# Fitting an antibody to a helix and loop of the MutS2 Smr domain

Where a helix gives way to a loop, a protein exposes backbone groups that need hydrogen-bond partners alongside nonpolar surfaces that favor burial. A binder has to accommodate both within a small space. Such a site, on the Smr domain of endonuclease MutS2 from Ligilactobacillus salivarius, was the target for a ranked series of antibody Fv variants.

Target sequence: LDLRGERYENAMVKVDRYIDAAVLAGYNSVTIIHGKGTGALRTGIINYLKQNKAVKNFEFASPNNGGNGATVVYFK

Starting design: VH: QVQLVQSGAEVKKPGASVKVSCKASGYTFTDFQMNWMRQAPGQGLEWMGWINTGADSPTYADKFQGRVTFTLDTSISTAYMELSRLRSDDTAVYYCARHQGEDQPFLGYWGQGTLVTVSS VL: DVVMTQSPLSLPVTLGQPASISCRSSQSLLRENLGYYLHWYLQKPGQSPQLLIYLASKRASGVPDRFSGSGSGTDFTLKISRVEAEDVGVYYCMQRVNLPATFGQGTKLEIK

Computed backbone of the complex, before any changes:
């Protein structure tokens, strides 16, 4: 999911929808591309993931896959 | 093409354990959870849980918690379901299943089923 | 747990006639902005279950157009416009919006 250039409120709605659909489709993990910017979107996504009960853990992507401008989400 | 091939039928006595294998092919084994169901003769389908094959992380339905164990051997793309302290009402066909993929929310690929018979 | 209740449990049908199977859930199967997560499977004699309808109304690839699904909220219906001999088997509705995943009791369709 690529959220670069999205307004914060719209991006958070898209994240919630995307995560819900991915869990229901049985995936073990997904990647969210949020960028670096001011960090507001990145922080919002991290806070969302901490509260989502379907999420086991998450980490920034490898340098070749977006680094700290992208987050890999691992499901339970 | 995706295939799930299960181990053969088993006959067990009450109190024993059974371990059913499910060998996956045609996809990256660690991309999708593996689900387990069973079906007693003449009865409906029952979910037992799943395992996140990328994290080796099982989720069990409450009914089976404490008796079932899901494990993996990722080197041979195989998932296992072990059910212990077998009773006669555990006689059933056991299935593994995977979601369709392409963002589809249903179990599209099923193993052929493994009959486990528990008799004294 | 979400309880899925099917009716009828036994459905004898004359070849060429329509058939209708009801599935009622104890909770809404709506995922806001994603749809109704209700799926229908057919298990033919001696076979593993196979998908017919997903997301309440979408036919799986290769499923004939005589099969249709409808419904919303907690009430869903599978219809067969003209029953054929190869439609014999047990039909299950299934949900996975809340864990644990649950199936209806099954509806056995057989030819009179």
């Amino acid at each position: 999911l690529d959220l670069r250039g999205e307004r914060y409120e719209n991006a958070m709605v898209k994240v919630d929808r995307y995560i819900d659909a991915a869990v229901l489709a049985g995936y073990n993990s997904v990647t969210i591309i949020h960028g670096k910017g001011t960090g507001a979107l990145r922080t919002g996504i991290i806070n969302y993931l901490k509260q989502n009960k379907a999420v086991k853990n998450f980490e920034f992507a490898s340098p070749n896959n977006g680094g700290n401008g992208a987050t890999v989400v691992y499901f339970k | 093409q995706v295939q799930l091939v299960q181990s053969g039928a088993e006959v067990k006595k009450p109190g024993a354990s059974v371990k059913v294998s499910c060998k996956a092919s045609g996809y990256t084994f660690t991309d999708f959870q593996m689900n387990w169901m069973r079906q007693a003769p003449g009865q409906g389908l029952e979910w037992m849980g799943w395992i996140n094959t990328g994290a080796d992380s099982p989720t069990y339905a409450d009914k089976f918690q404490g008796r079932v164990t899901f494990t993996l051997d990722t080197s041979i793309s195989t998932a296992y379901m072990e059910l212990s302290r077998l009773r006669s009402d555990d006689t059933a066909v056991y299935y593994c299943a995977r979601h369709q993929g392409e963002d589809q929310p249903f179990l599209g690929y099923w193993g052929q089923g493994t009959l486990v018979t528990v008799s004294s | 747990d979400v309880v899925m209740t099917q009716s009828p449990l036994s459905l004898p049908v004359t070849l060429g006639q329509p058939a209708s199977i009801s599935c009622r859930s104890s909770q809404s199967l709506l995922r806001e902005n994603l749809g109704y997560y209700l799926h229908w499977y057919l298990q033919k004699p001696g076979q593993s279950p196979q998908l017919l309808i997903y997301l309440a109304s979408k036919r799986a690839s290769g499923v004939p157009d005589r099969f249709s699904g409808s419904g919303s909220g907690t009430d869903f219906t599978l219809k067969i416009s003209r029953v054929e001999a190869e439609d014999v088997g047990v039909y299950y509705c299934m949900q996975r919006v809340n864990l644990p995943a649950t199936f209806g009791q099954g509806t056995k369709l057989e030819i009179k």

All structures, and all verdicts on whether a change strengthened, weakened or maintained binding, came from computation rather than measurement. Residues were numbered sequentially along each chain, without an antibody numbering scheme; heavy and light denote the binder's chains.

In the starting model, the light chain lay against target helix residues R17, D20, A21 and L24, while the heavy chain surrounded target loop residues G26, Y27 and N28. Each variant was built on and compared with the best design up to that point, called the working design.

## 1. Heavy N52L + Q104I

Heavy N52, in CDR-H2, lay against target N28 and K76 and hydrogen-bonded to the backbone of target F75. Heavy Q104, in CDR-H3, only grazed target A25. Predicted affinity for the pair was severely compromised.

No reliable bound structure emerged. Leucine cannot make a side-chain hydrogen bond, which may have mattered, but the two changes could not be judged separately.

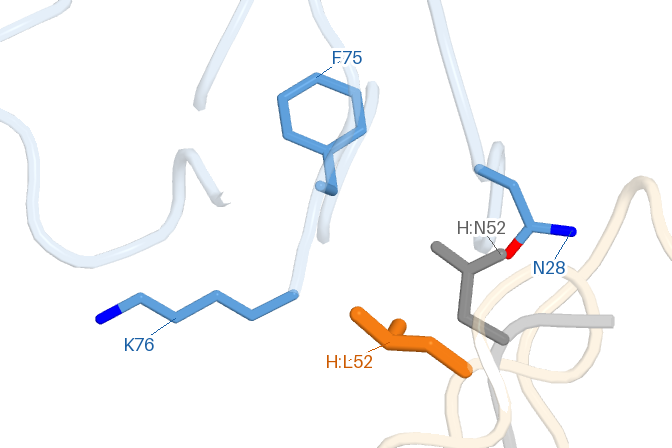
Heavy N52L is shown with target N28, F75 and K76, with the old side chain gray, the new one orange and the target residues blue. Dashes in these pictures mark polar contacts in a single prediction; a bond that most other predictions lack is treated as absent in the text.

## 2. Heavy P105E + light L34I

Heavy P105, in CDR-H3, brushed target L24 and A25, while light L34, in CDR-L1, rested on target R17, D20 and A21. Relative to the working design, computed binding deteriorated sharply.

The antibody could not be placed with confidence. Glutamate brought charge toward a nonpolar patch, and isoleucine moved a branch closer to the backbone; either might have spoiled the fit.

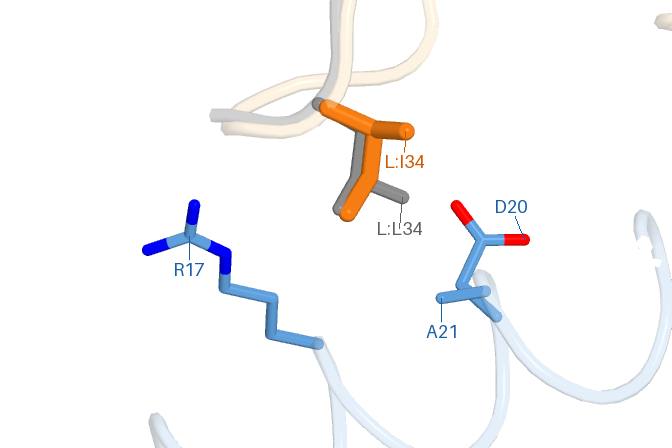
Light L34I is overlaid on the earlier pose beside target R17, D20 and A21.

## 3. Heavy N52D

This change put a similarly shaped carboxylate in place of the amide that bonded to the target F75 backbone. The binder was predicted to end up binding far worse.

No dependable pose remained. Aspartate, like leucine, lacks a side-chain hydrogen-bond donor, so both results at this position were consistent with a need to donate to a backbone carbonyl.

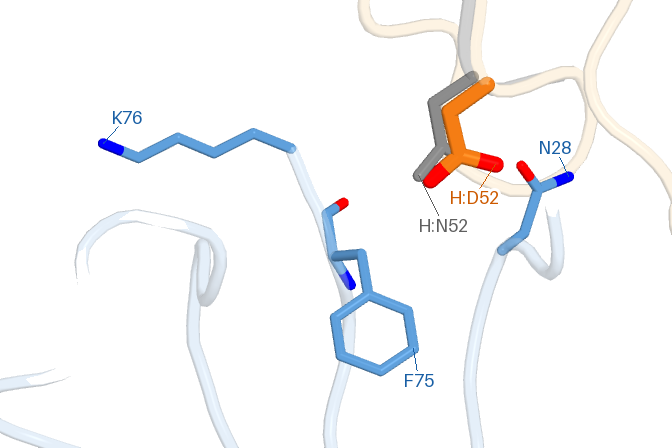
Heavy N52D is overlaid on the earlier pose beside target N28, F75 and K76.

## 4. Heavy P105A

Alanine replaced the proline that skimmed target L24 and A25, adding neither charge nor bulk. Modelled affinity fell steeply.

The bound arrangement became uncertain, which the proline's sparse contacts did not explain. Its ring restricts backbone rotation and may have held CDR-H3 in a suitable shape.

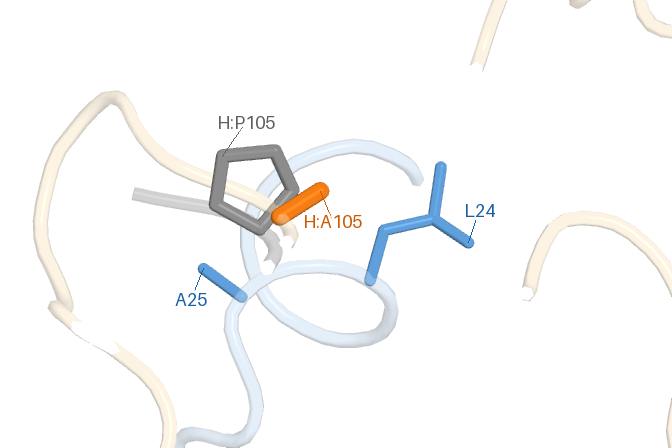
Heavy P105A appears with target L24 and A25.

## 5. Heavy G54L

Heavy G54, in CDR-H2, had no side chain and made only marginal contact with target N28. Compared with the working design, predicted binding improved.

Leucine packed against target N28 and Y74. It probably filled open space beside the tyrosine ring and buried additional nonpolar surface. Heavy G54L entered the working design and was carried forward.

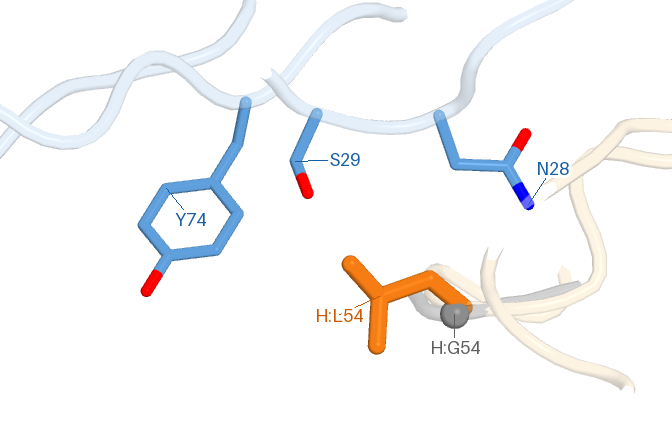
Heavy G54L appears with target N28, S29 and Y74.

## 6. Heavy F32M + T53S

Heavy F32, in CDR-H1, leaned on target Y27 and shared a backbone hydrogen bond with target N28. Heavy T53, in CDR-H2, also hydrogen-bonded to that asparagine. With both replaced, the binder was expected to bind much more weakly.

Modelling gave no trustworthy complex. Methionine is more flexible than phenylalanine, and serine lacks the methyl group that helps orient threonine's hydroxyl. Either change could have loosened the hold on the loop.

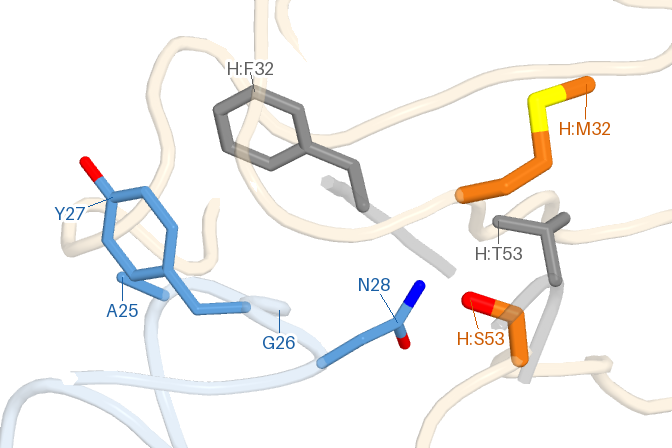
Heavy F32M + T53S is overlaid on the earlier pose beside target A25, G26, Y27 and N28.

## 7. Heavy P105D + light L34Y

Heavy P105 sat at the fringe of target L24 and A25, and light L34 now contacted target D20 and A21. Computed affinity for this combination was greatly reduced.

No convincing pose was obtained. Variant 4 suggested that losing the proline could have sufficed, although the larger tyrosine might also have crowded the helix.

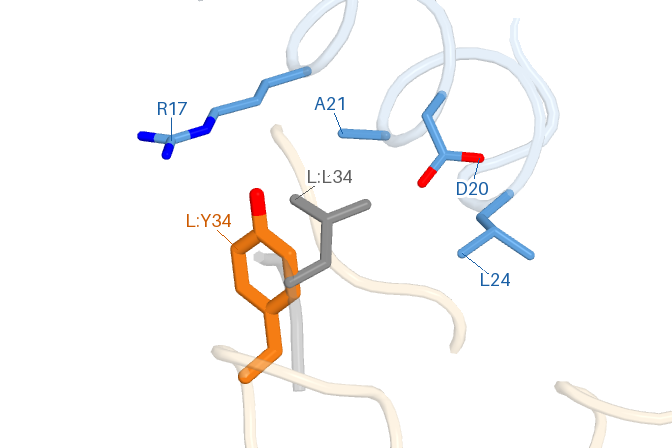
Light L34Y appears with target R17, D20, A21 and L24.

## 8. Heavy F32S

A small polar side chain replaced the ring that lay against target Y27. Relative to the working design, modelled binding deteriorated badly.

The complex could no longer be modelled reliably. Because serine retains the same backbone groups, this single change implicated the side chain. Serine was probably too short to preserve the packing against the target tyrosine.

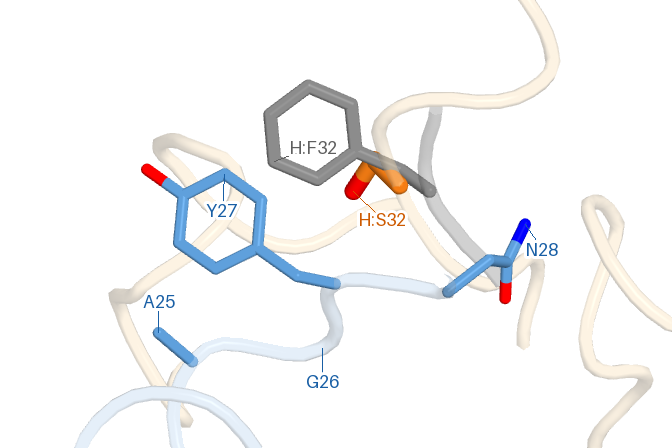
Heavy F32S is overlaid on the earlier pose beside target A25, G26, Y27 and N28.

## 9. Heavy H99V

Heavy H99, in CDR-H3, covered target A25 and G26, where the helix ended. With valine there, the binder ended up with weaker predicted binding.

Valine still touched both residues, and light R96 gained a hydrogen bond to the target L24 backbone. However, heavy Q33 lost its backbone hydrogen bond with target N28. The shorter, branched side chain may have shifted how the target loop was seated.

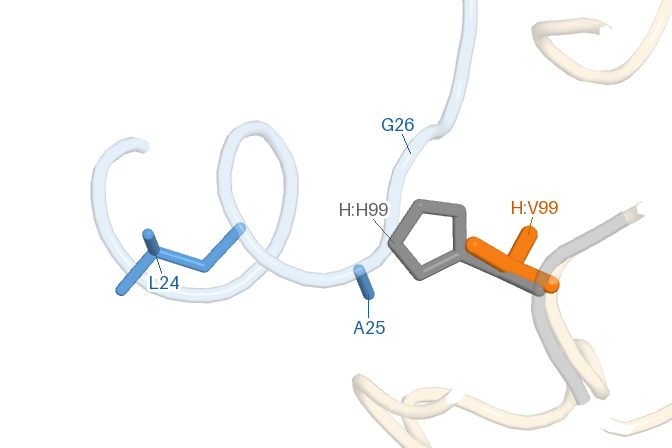
Heavy H99V appears with target L24, A25 and G26.

## 10. Heavy T53N

The threonine that hydrogen-bonded to target N28 became a longer amide. Expected affinity was heavily compromised.

No secure placement was found. Asparagine can both donate and accept hydrogen bonds, so polarity alone seemed insufficient; the reach and branching of threonine probably mattered.

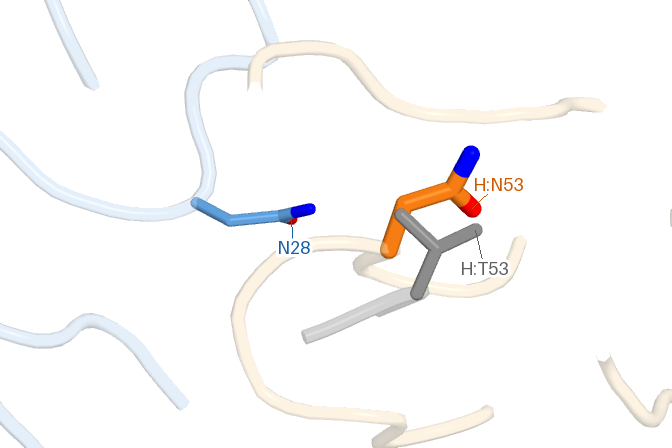
Heavy T53N is overlaid on the earlier pose beside target N28.

## 11. Heavy F32W + T53Y

Larger aromatic residues replaced heavy F32, which rested on target Y27, and heavy T53, which bonded to target N28. Against the working design, calculated binding declined drastically.

The pose was too uncertain to assign contacts. Crowding around the target loop was a plausible cause, but neither ring could be blamed individually.

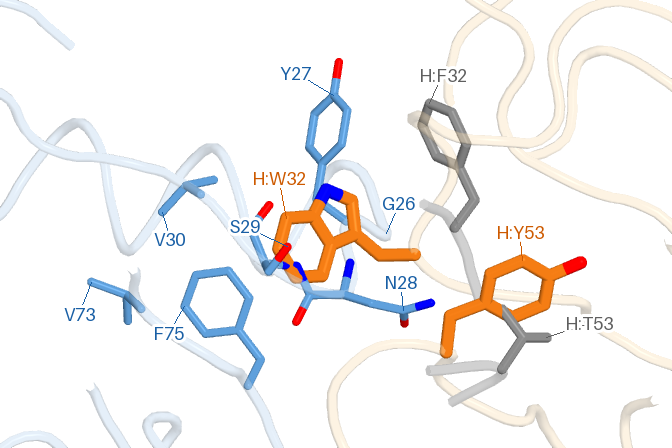
Heavy F32W + T53Y is overlaid on the earlier pose near target residues including Y27, N28, V30 and F75.

## 12. Light R31K + Y37F

In CDR-L1, light R31 formed a salt bridge with target D20, and both it and light Y37 lay against target L24. The variant was predicted to bind about as well as before.

Lysine kept the salt bridge but lost the packing against target L24, which phenylalanine still contacted. Preserving the charge and the ring apparently sufficed. Neither change was carried forward.

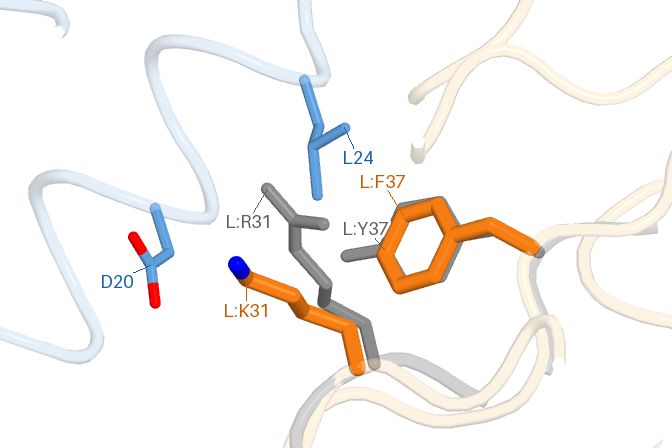
Light R31K + Y37F appears with target D20 and L24.

## 13. Heavy F32H + light R96L

Heavy F32 pressed against target Y27, whereas light R96, in CDR-L3, scarcely reached target V23 and L24. Predicted affinity for the pair was much lower.

No credible bound model resulted. The smaller, more polar histidine ring may have packed poorly, though the removal of arginine could also have contributed.

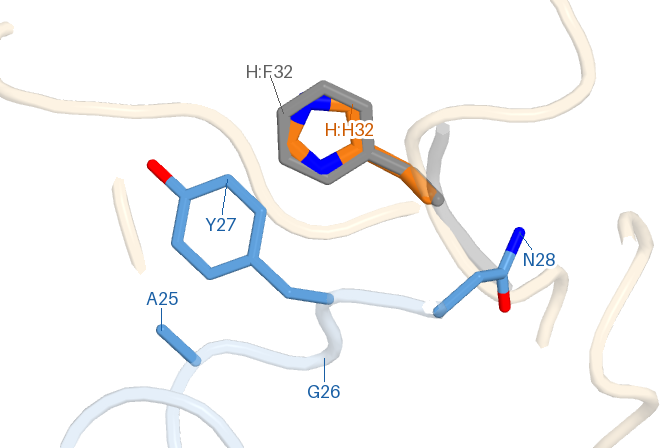
Heavy F32H appears with target A25, G26, Y27 and N28.

## 14. Light N33F + Y37Q

In the working design's CDR-L1, light N33 made only glancing contact with target R17, and light Y37 rested on target L24. Relative to that design, computed binding improved.

Phenylalanine packed against target R17, while glutamine maintained contact with target L24. Farther away, heavy W50 and N52 gained hydrogen bonds to the backbones of target K76 and N28, respectively, and heavy S57 met target K56. An aromatic face can pair favorably with arginine's flat, charged group, and the distant gains suggested that the whole Fv had settled differently. Neither change was tested alone, and both joined the working design.

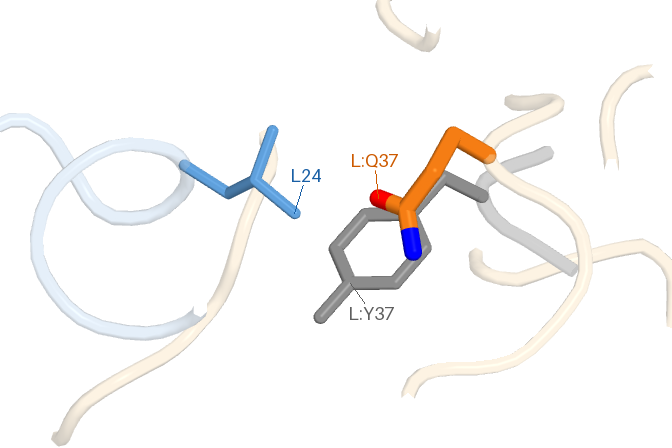
Light Y37Q appears with target L24.

## 15. Heavy F32R + H99V

Heavy F32 still lay against target Y27. Heavy H99 covered target A25 and G26 and now also hydrogen-bonded to the target L24 backbone. With these changes, the binder ended up binding worse in the model.

Arginine packed against target Y27, hydrogen-bonded to it and to the target A25 backbone, and kept the backbone bond with target N28. Valine touched only target A25, and heavy D103 lost its hydrogen bonds to target Y27. A long nonaromatic side chain could therefore reach the tyrosine, perhaps at a neighbor's expense. Since heavy H99V had been unfavorable alone, arginine's own effect remained unclear.

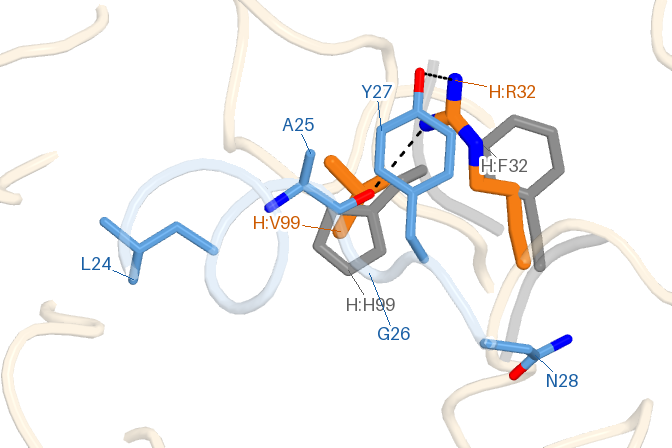
Heavy F32R + H99V appears with target L24, A25, G26, Y27 and N28.

## The resulting design and the preferences of the site

The best design carried heavy G54L + light N33F + light Y37Q. Its predicted binding was far better than that of the start, and its interface was modelled with moderate confidence.

Final design: VH: QVQLVQSGAEVKKPGASVKVSCKASGYTFTDFQMNWMRQAPGQGLEWMGWINTLADSPTYADKFQGRVTFTLDTSISTAYMELSRLRSDDTAVYYCARHQGEDQPFLGYWGQGTLVTVSS VL: DVVMTQSPLSLPVTLGQPASISCRSSQSLLREFLGYQLHWYLQKPGQSPQLLIYLASKRASGVPDRFSGSGSGTDFTLKISRVEAEDVGVYYCMQRVNLPATFGQGTKLEIK

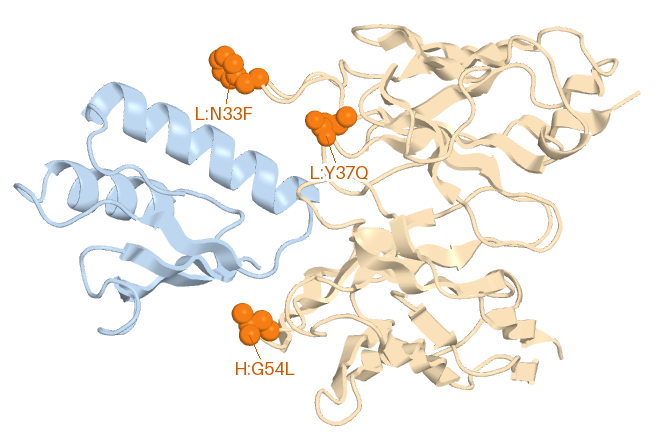
The whole final complex is shown with the target pale blue, the binder pale orange and the side chains that differ from the start as orange spheres.

Around the target loop, the predictions favored keeping a close network of hydrogen bonds, with heavy residues 30 to 33 engaging target N28 and heavy D103 engaging target Y27. They preferred an amide donor at heavy 52, threonine's branched hydroxyl side chain at heavy 53, phenylalanine at heavy 32, histidine at heavy 99 and proline at heavy 105.

At the margins, they favored added packing: leucine at heavy 54 against target Y74, and phenylalanine at light 33 against target R17, accompanied by glutamine at light 37. Opposite target D20, either positive side chain appeared acceptable at light 31. Leucine remained the safest choice at light 34, although its replacements were never tested alone.

The predictions argued against removing the donor at heavy 52, lengthening heavy 53, shrinking heavy 32 or 99, and replacing the CDR-H3 proline, however slight its contact with the target looked.